# Editing a nanobody against citrate lyase acyl carrier protein

The starting design is a nanobody that sits against a helix and the neighbouring strand and loops of its target, citrate lyase acyl carrier protein from Enterobacterales. All structures and binding outcomes here are computed, not measured.

Target: MTIKKGHAGTLESNDIMIFVEEKSSGFGIQIELSSIVEAQFGNAIRRTLAEEAVKAGFPDIYIKAVDKGALDCTIRARMETAIERAVSAALEER

Starting design: QVQLQESGGGLVQPGGSLRLSCAASGRIDDTWFTSWFRQAPGKEREFVATAYWKLGKTFYADSVQGRFTVSRDNAKNTVYLQMNSLKPEDTAVYYCAIGEIYEGSGEYAYWGQGTQVTVSS

Numbering is sequential along each chain. In the binder's CDR2 loop, Y52, L55, K57 and F59 gather around V54 of the target helix. W32 in CDR1 and I101 and Y102 in CDR3 meet the same helix, while framework F47 rests against target loop residues S25 and G26.

## Trial 1

Problem: Estimate whether Y52E + L55F improves, impairs or maintains binding.

Solution: It likely impairs predicted binding. Binder Y52 lies against target I29, V54 and P59 and hydrogen-bonds to the P59 backbone, while L55 meets target E51 and V54. The variant cannot be placed reliably, but a charged glutamate plausibly suits this nonpolar patch poorly.

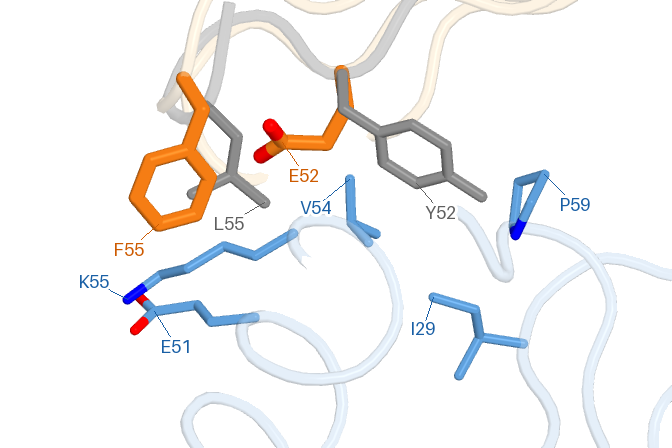
Y52E + L55F on the earlier pose, with old side chains gray, new ones orange and target I29, E51, V54 and P59 blue. The close-ups each come from a single predicted structure, whose polar contacts are dashed; the description keeps to bonds found in a majority of the models.

## Trial 2

Problem: Does Y52W + K57E compromise binding relative to the best design so far?

Solution: Yes, it is predicted to. Both original residues touch target V54, and their replacements' contacts are uncertain. Tryptophan lacks tyrosine's hydroxyl and may be too bulky, while K57E reverses a charge.

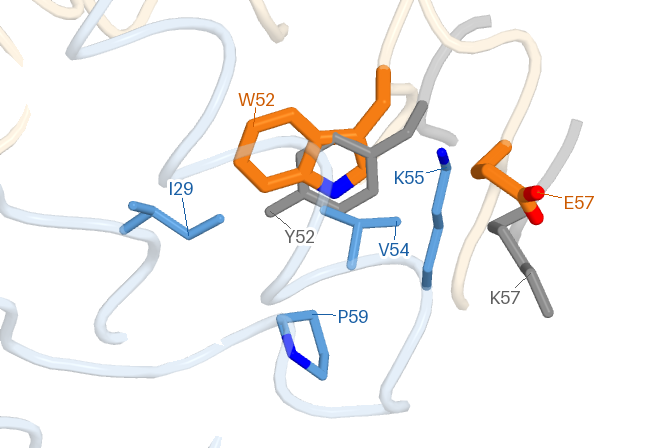
Y52W + K57E beside target I29, V54, K55 and P59.

## Trial 3

Problem: Is the Y52S + Y108W variant worse at binding than the best design so far?

Solution: Yes, it is modelled as worse, with no dependable placement. Serine is probably too short to cover the tyrosine's patch. Y108 in CDR3 only grazes target G26, though extra bulk there could also matter.

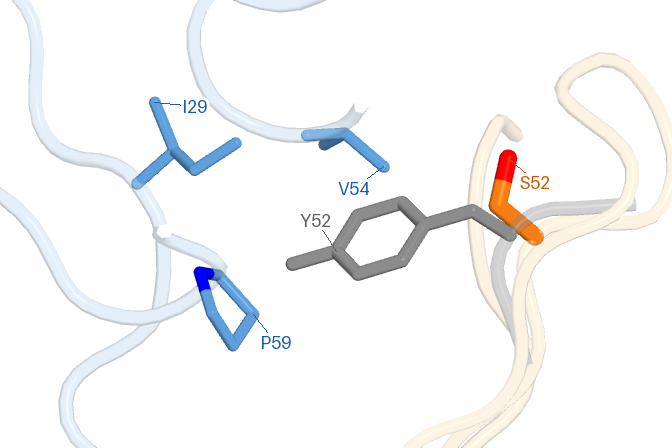
Y52S laid onto the earlier pose, near target I29, V54 and P59.

## Trial 4

Problem: For F59S + Y102L, indicate the direction of any change in binding.

Solution: Downward: predicted binding deteriorates. Binder F59 covers target V54, G57 and P59, where the helix gives way to a loop, and Y102 leans on target N43. The new arrangement is unclear, but small, polar serine would offer little of F59's nonpolar surface.

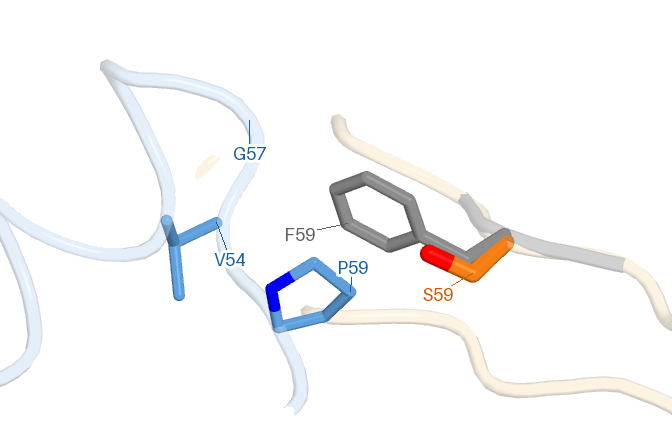
F59S laid onto the earlier pose, near target V54, G57 and P59.

## Trial 5

Problem: How would you describe the impact of F59Q + Y102V on binding?

Solution: Negative, the prediction suggests. The same rings are removed, and no trustworthy pose emerges. Glutamine is longer than serine, but its polar amide may be a poor substitute for a ring against target V54 and P59.

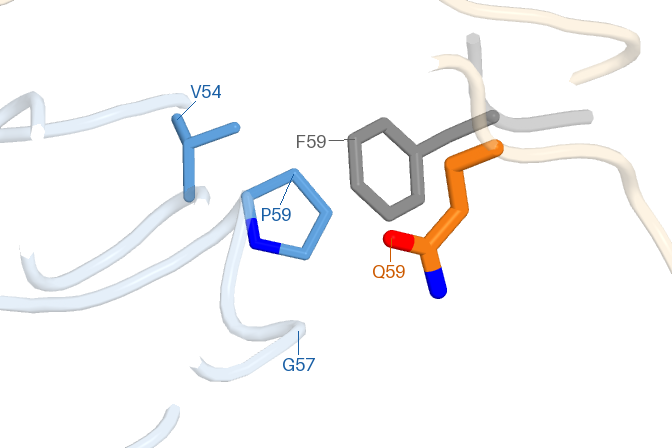
F59Q beside target V54, G57 and P59.

## Trial 6

Problem: Estimate whether F33P + Y102S improves, impairs or maintains binding.

Solution: It is expected to impair binding. Binder F33 has no steady target contact, but proline could distort CDR1, while Y102S removes the ring beside target N43. Without a reliable structure, the cause stays open.

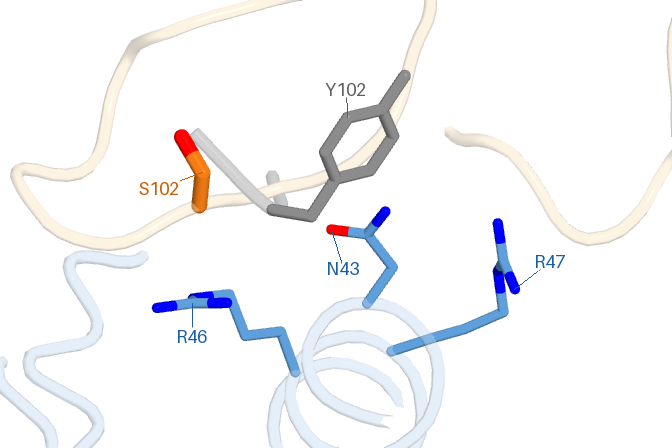
Y102S beside target N43, R46 and R47.

## Trial 7

Problem: Does Y52M + F59Y compromise binding relative to the best design so far?

Solution: Yes, computed binding suffers, and the pose is uncertain. Methionine is nonpolar but cannot donate the hydrogen bond to target P59. F59Y keeps the ring and adds a hydroxyl that may fit poorly near target V54, G57 and P59.

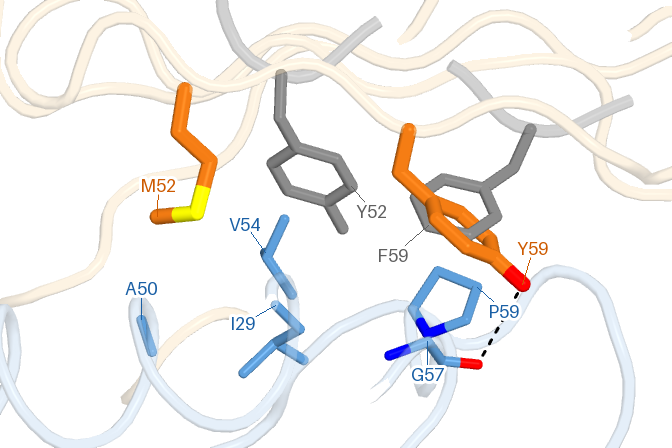
Y52M + F59Y beside target I29, V54, G57 and P59.

## Trial 8

Problem: Is the F59V + G104R variant worse at binding than the best design so far?

Solution: Yes, it is predicted to be worse, with no settled pose. Valine may lack phenylalanine's reach. G104 in CDR3 brushes target strand residues Q30 and I31, where arginine could be crowded.

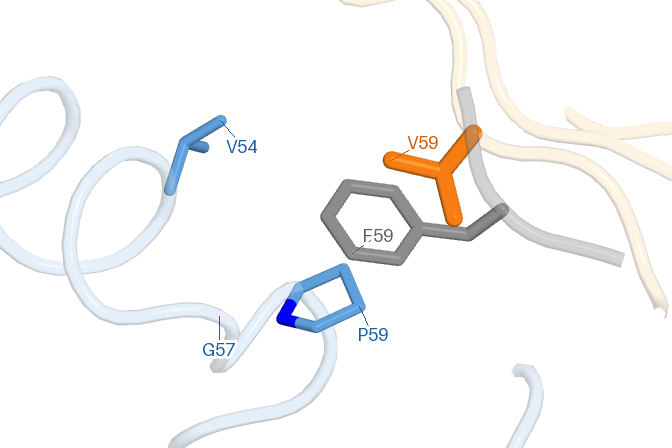
F59V beside target V54, G57 and P59.

## Trial 9

Problem: For I101P + Y102T, indicate the direction of any change in binding.

Solution: Essentially no change is predicted. Proline keeps isoleucine's contact with target A50, while threonine only skims target N43 and R46. Tyrosine's packing against N43 therefore seems dispensable, at least alongside proline. The starting design remains the best design so far.

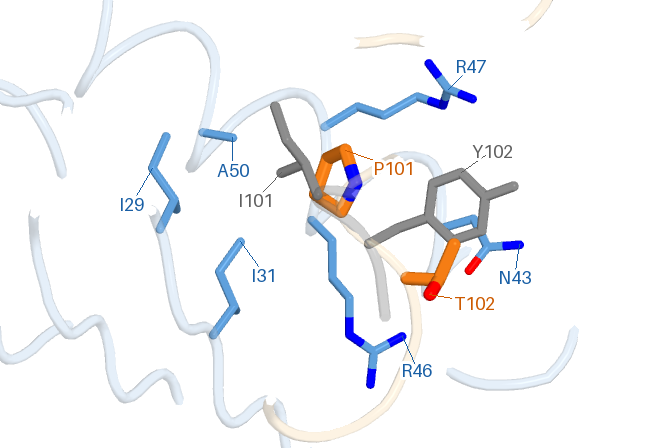
I101P + Y102T beside target N43, R46 and A50.

## Trial 10

Problem: How would you describe the impact of Y52L + G104Y on binding?

Solution: Most likely negative, by prediction. The new contacts are unresolved. Leucine cannot hydrogen-bond to target P59 through its side chain, and replacing glycine with tyrosine may restrict CDR3 beside target Q30 and I31.

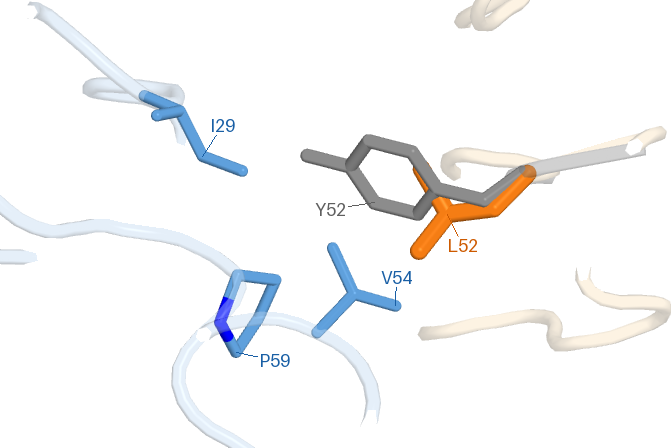
Y52L laid onto the earlier pose, near target I29, V54 and P59.

## Trial 11

Problem: Estimate whether F59A + S105T improves, impairs or maintains binding.

Solution: It likely impairs modelled binding, leaving the placement doubtful. Alanine would cover little of target V54, G57 and P59. S105T looks milder, at a CDR3 position that just reaches target Q30, but its share is unknown.

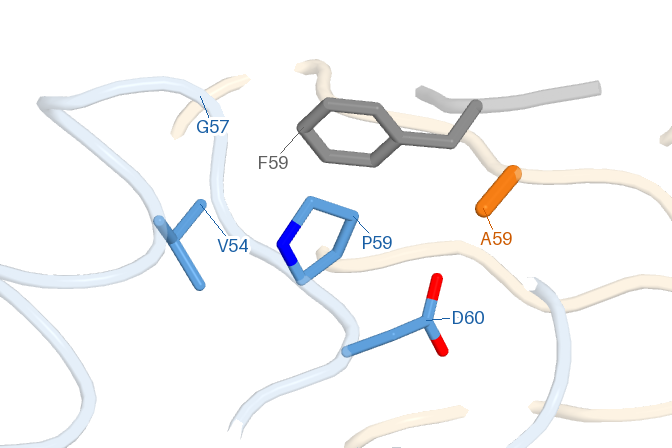
F59A beside target V54, G57, P59 and D60.

## Trial 12

Problem: Does F59V + G106D compromise binding relative to the best design so far?

Solution: Yes, weaker binding is expected, with no clear pose. Aspartate adds charge where binder G106 lightly touches target Q30. F59V has now fared worse with different partners, which hints that the missing ring matters.

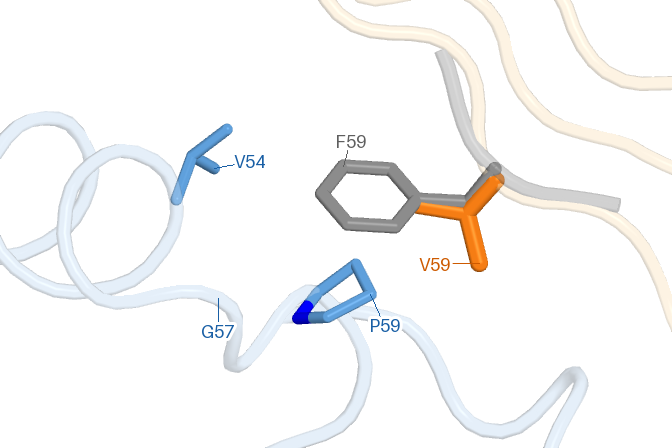
F59V beside target V54, G57 and P59.

## Trial 13

Problem: Is the Y102W + E103S variant worse at binding than the best design so far?

Solution: No, it is predicted to be better. Binder position 102 trades target N43 for R46, and tryptophan's broad ring generally pairs well with arginine. S103 grazes target Q30 and I31, whereas E103 has no steady contact.

Binder Y52, Y108 and the I101 backbone gain hydrogen bonds to the target backbone at I29, G26 and I31, respectively. These may outweigh the lost packing of binder W32 against target E51 and binder I101 against target A50. Neither edit can be credited alone, and both are carried forward.

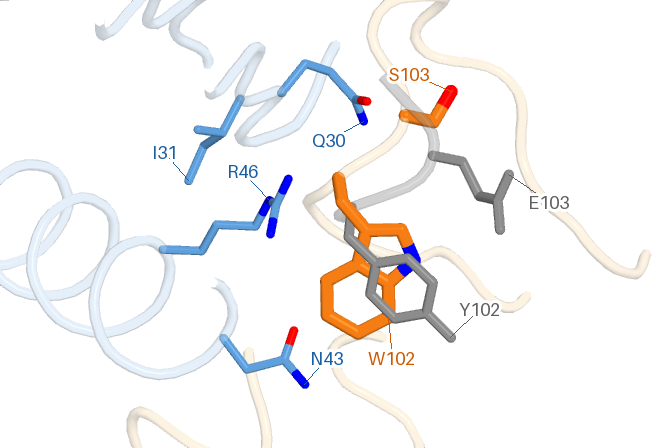
Y102W + E103S near target Q30, I31, N43 and R46, with the old binder laid onto the new pose.

## Trial 14

Problem: For F59Y + Y108F, indicate the direction of any change in binding.

Solution: Downward: computed binding falls below that of the best design so far. The pose is unreliable, but Y108F removes the hydroxyl that presumably bonds to target G26, while F59Y adds one beside nonpolar target V54 and P59. Either could be costly.

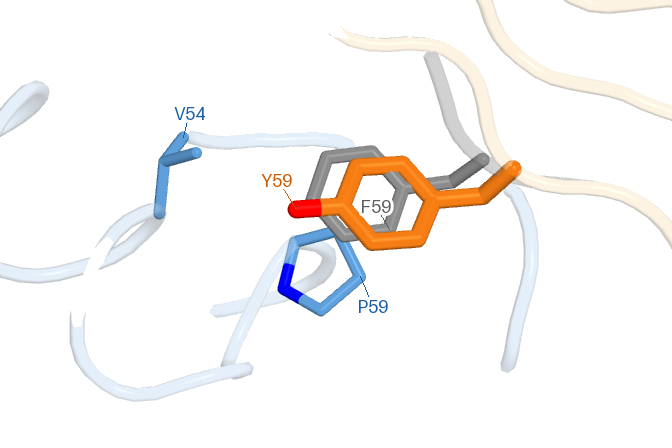
F59Y beside target V54 and P59.

## Trial 15

Problem: How would you describe the impact of Y52I + G106K on binding?

Solution: Strongly negative in the prediction, with no convincing placement. Binder Y52 now both packs against target I29 and P59 and hydrogen-bonds to their backbones, a dual role isoleucine cannot fill. Lysine may also disturb CDR3 where G106 skims target F27 and Q30. Neither edit is kept.

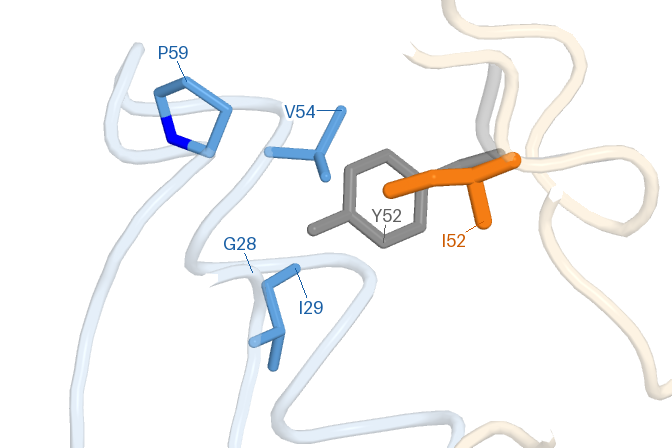
Y52I laid onto the earlier pose, near target G28, I29, V54 and P59.

## Trial 16

Problem: Estimate whether G99A + S105K improves, impairs or maintains binding.

Solution: It is predicted to improve binding greatly. Where S105 only brushes target Q30, K105 lies against target F27 and Q30 and forms a backbone-to-backbone hydrogen bond with F27. Lysine's long hydrocarbon stem may therefore matter more than its charge. Binder position 99 has no steady target contact before or after, though alanine could stiffen CDR3.

The pose also shifts. Binder T31 gains contact with target R47, and binder F33 with target I29 and V54. Binder W32 leaves target R47, binder F37 leaves target G26, and Y52 loses its hydrogen bond to target I29. The edits' effects cannot be separated, and both are kept.

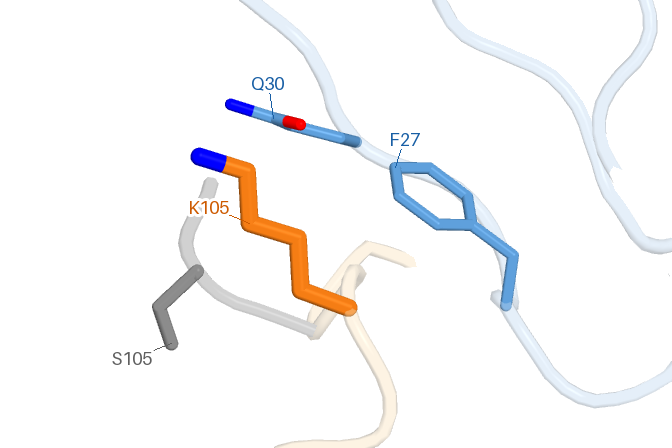
S105K near target F27 and Q30, with the old binder laid onto the new pose.

## What this target wants

The best design overall carries G99A + Y102W + E103S + S105K. It is predicted to bind far better than the start, with moderate confidence in the modelled interface.

Final design: QVQLQESGGGLVQPGGSLRLSCAASGRIDDTWFTSWFRQAPGKEREFVATAYWKLGKTFYADSVQGRFTVSRDNAKNTVYLQMNSLKPEDTAVYYCAIAEIWSGKGEYAYWGQGTQVTVSS

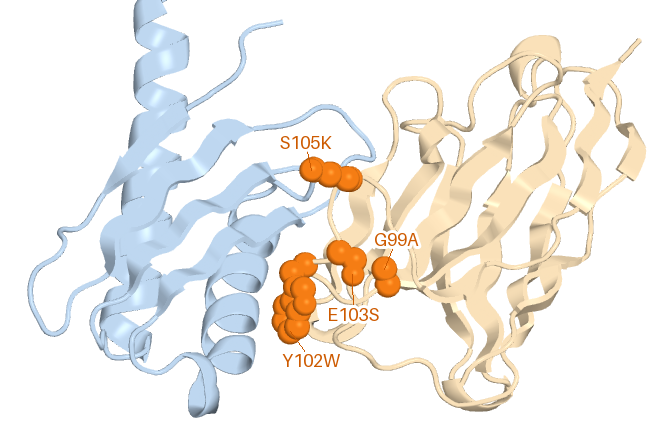
The final complex, with the target pale blue, the binder pale orange and the side chains changed from the start as orange spheres.

The predictions favor nonpolar cover around target V54, supplied by binder F33, Y52, L55, F59 and I101. Nearby, target E51 takes a hydrogen bond from binder Y52 and a salt bridge from binder K54.

In CDR3, they favor a large aromatic at 102 against target I31, N43, R46 and R47, small residues at 99, 103, 104 and 106, and a long side chain at 105. In this combination, the backbone of binder residues 103 to 106 hydrogen-bonds to that of target I29 and F27.

They disfavor replacing binder Y52 or F59, even with other aromatics, and adding bulk or charge at G104 or G106. Because every edit comes paired with another, these preferences for individual positions remain inferences.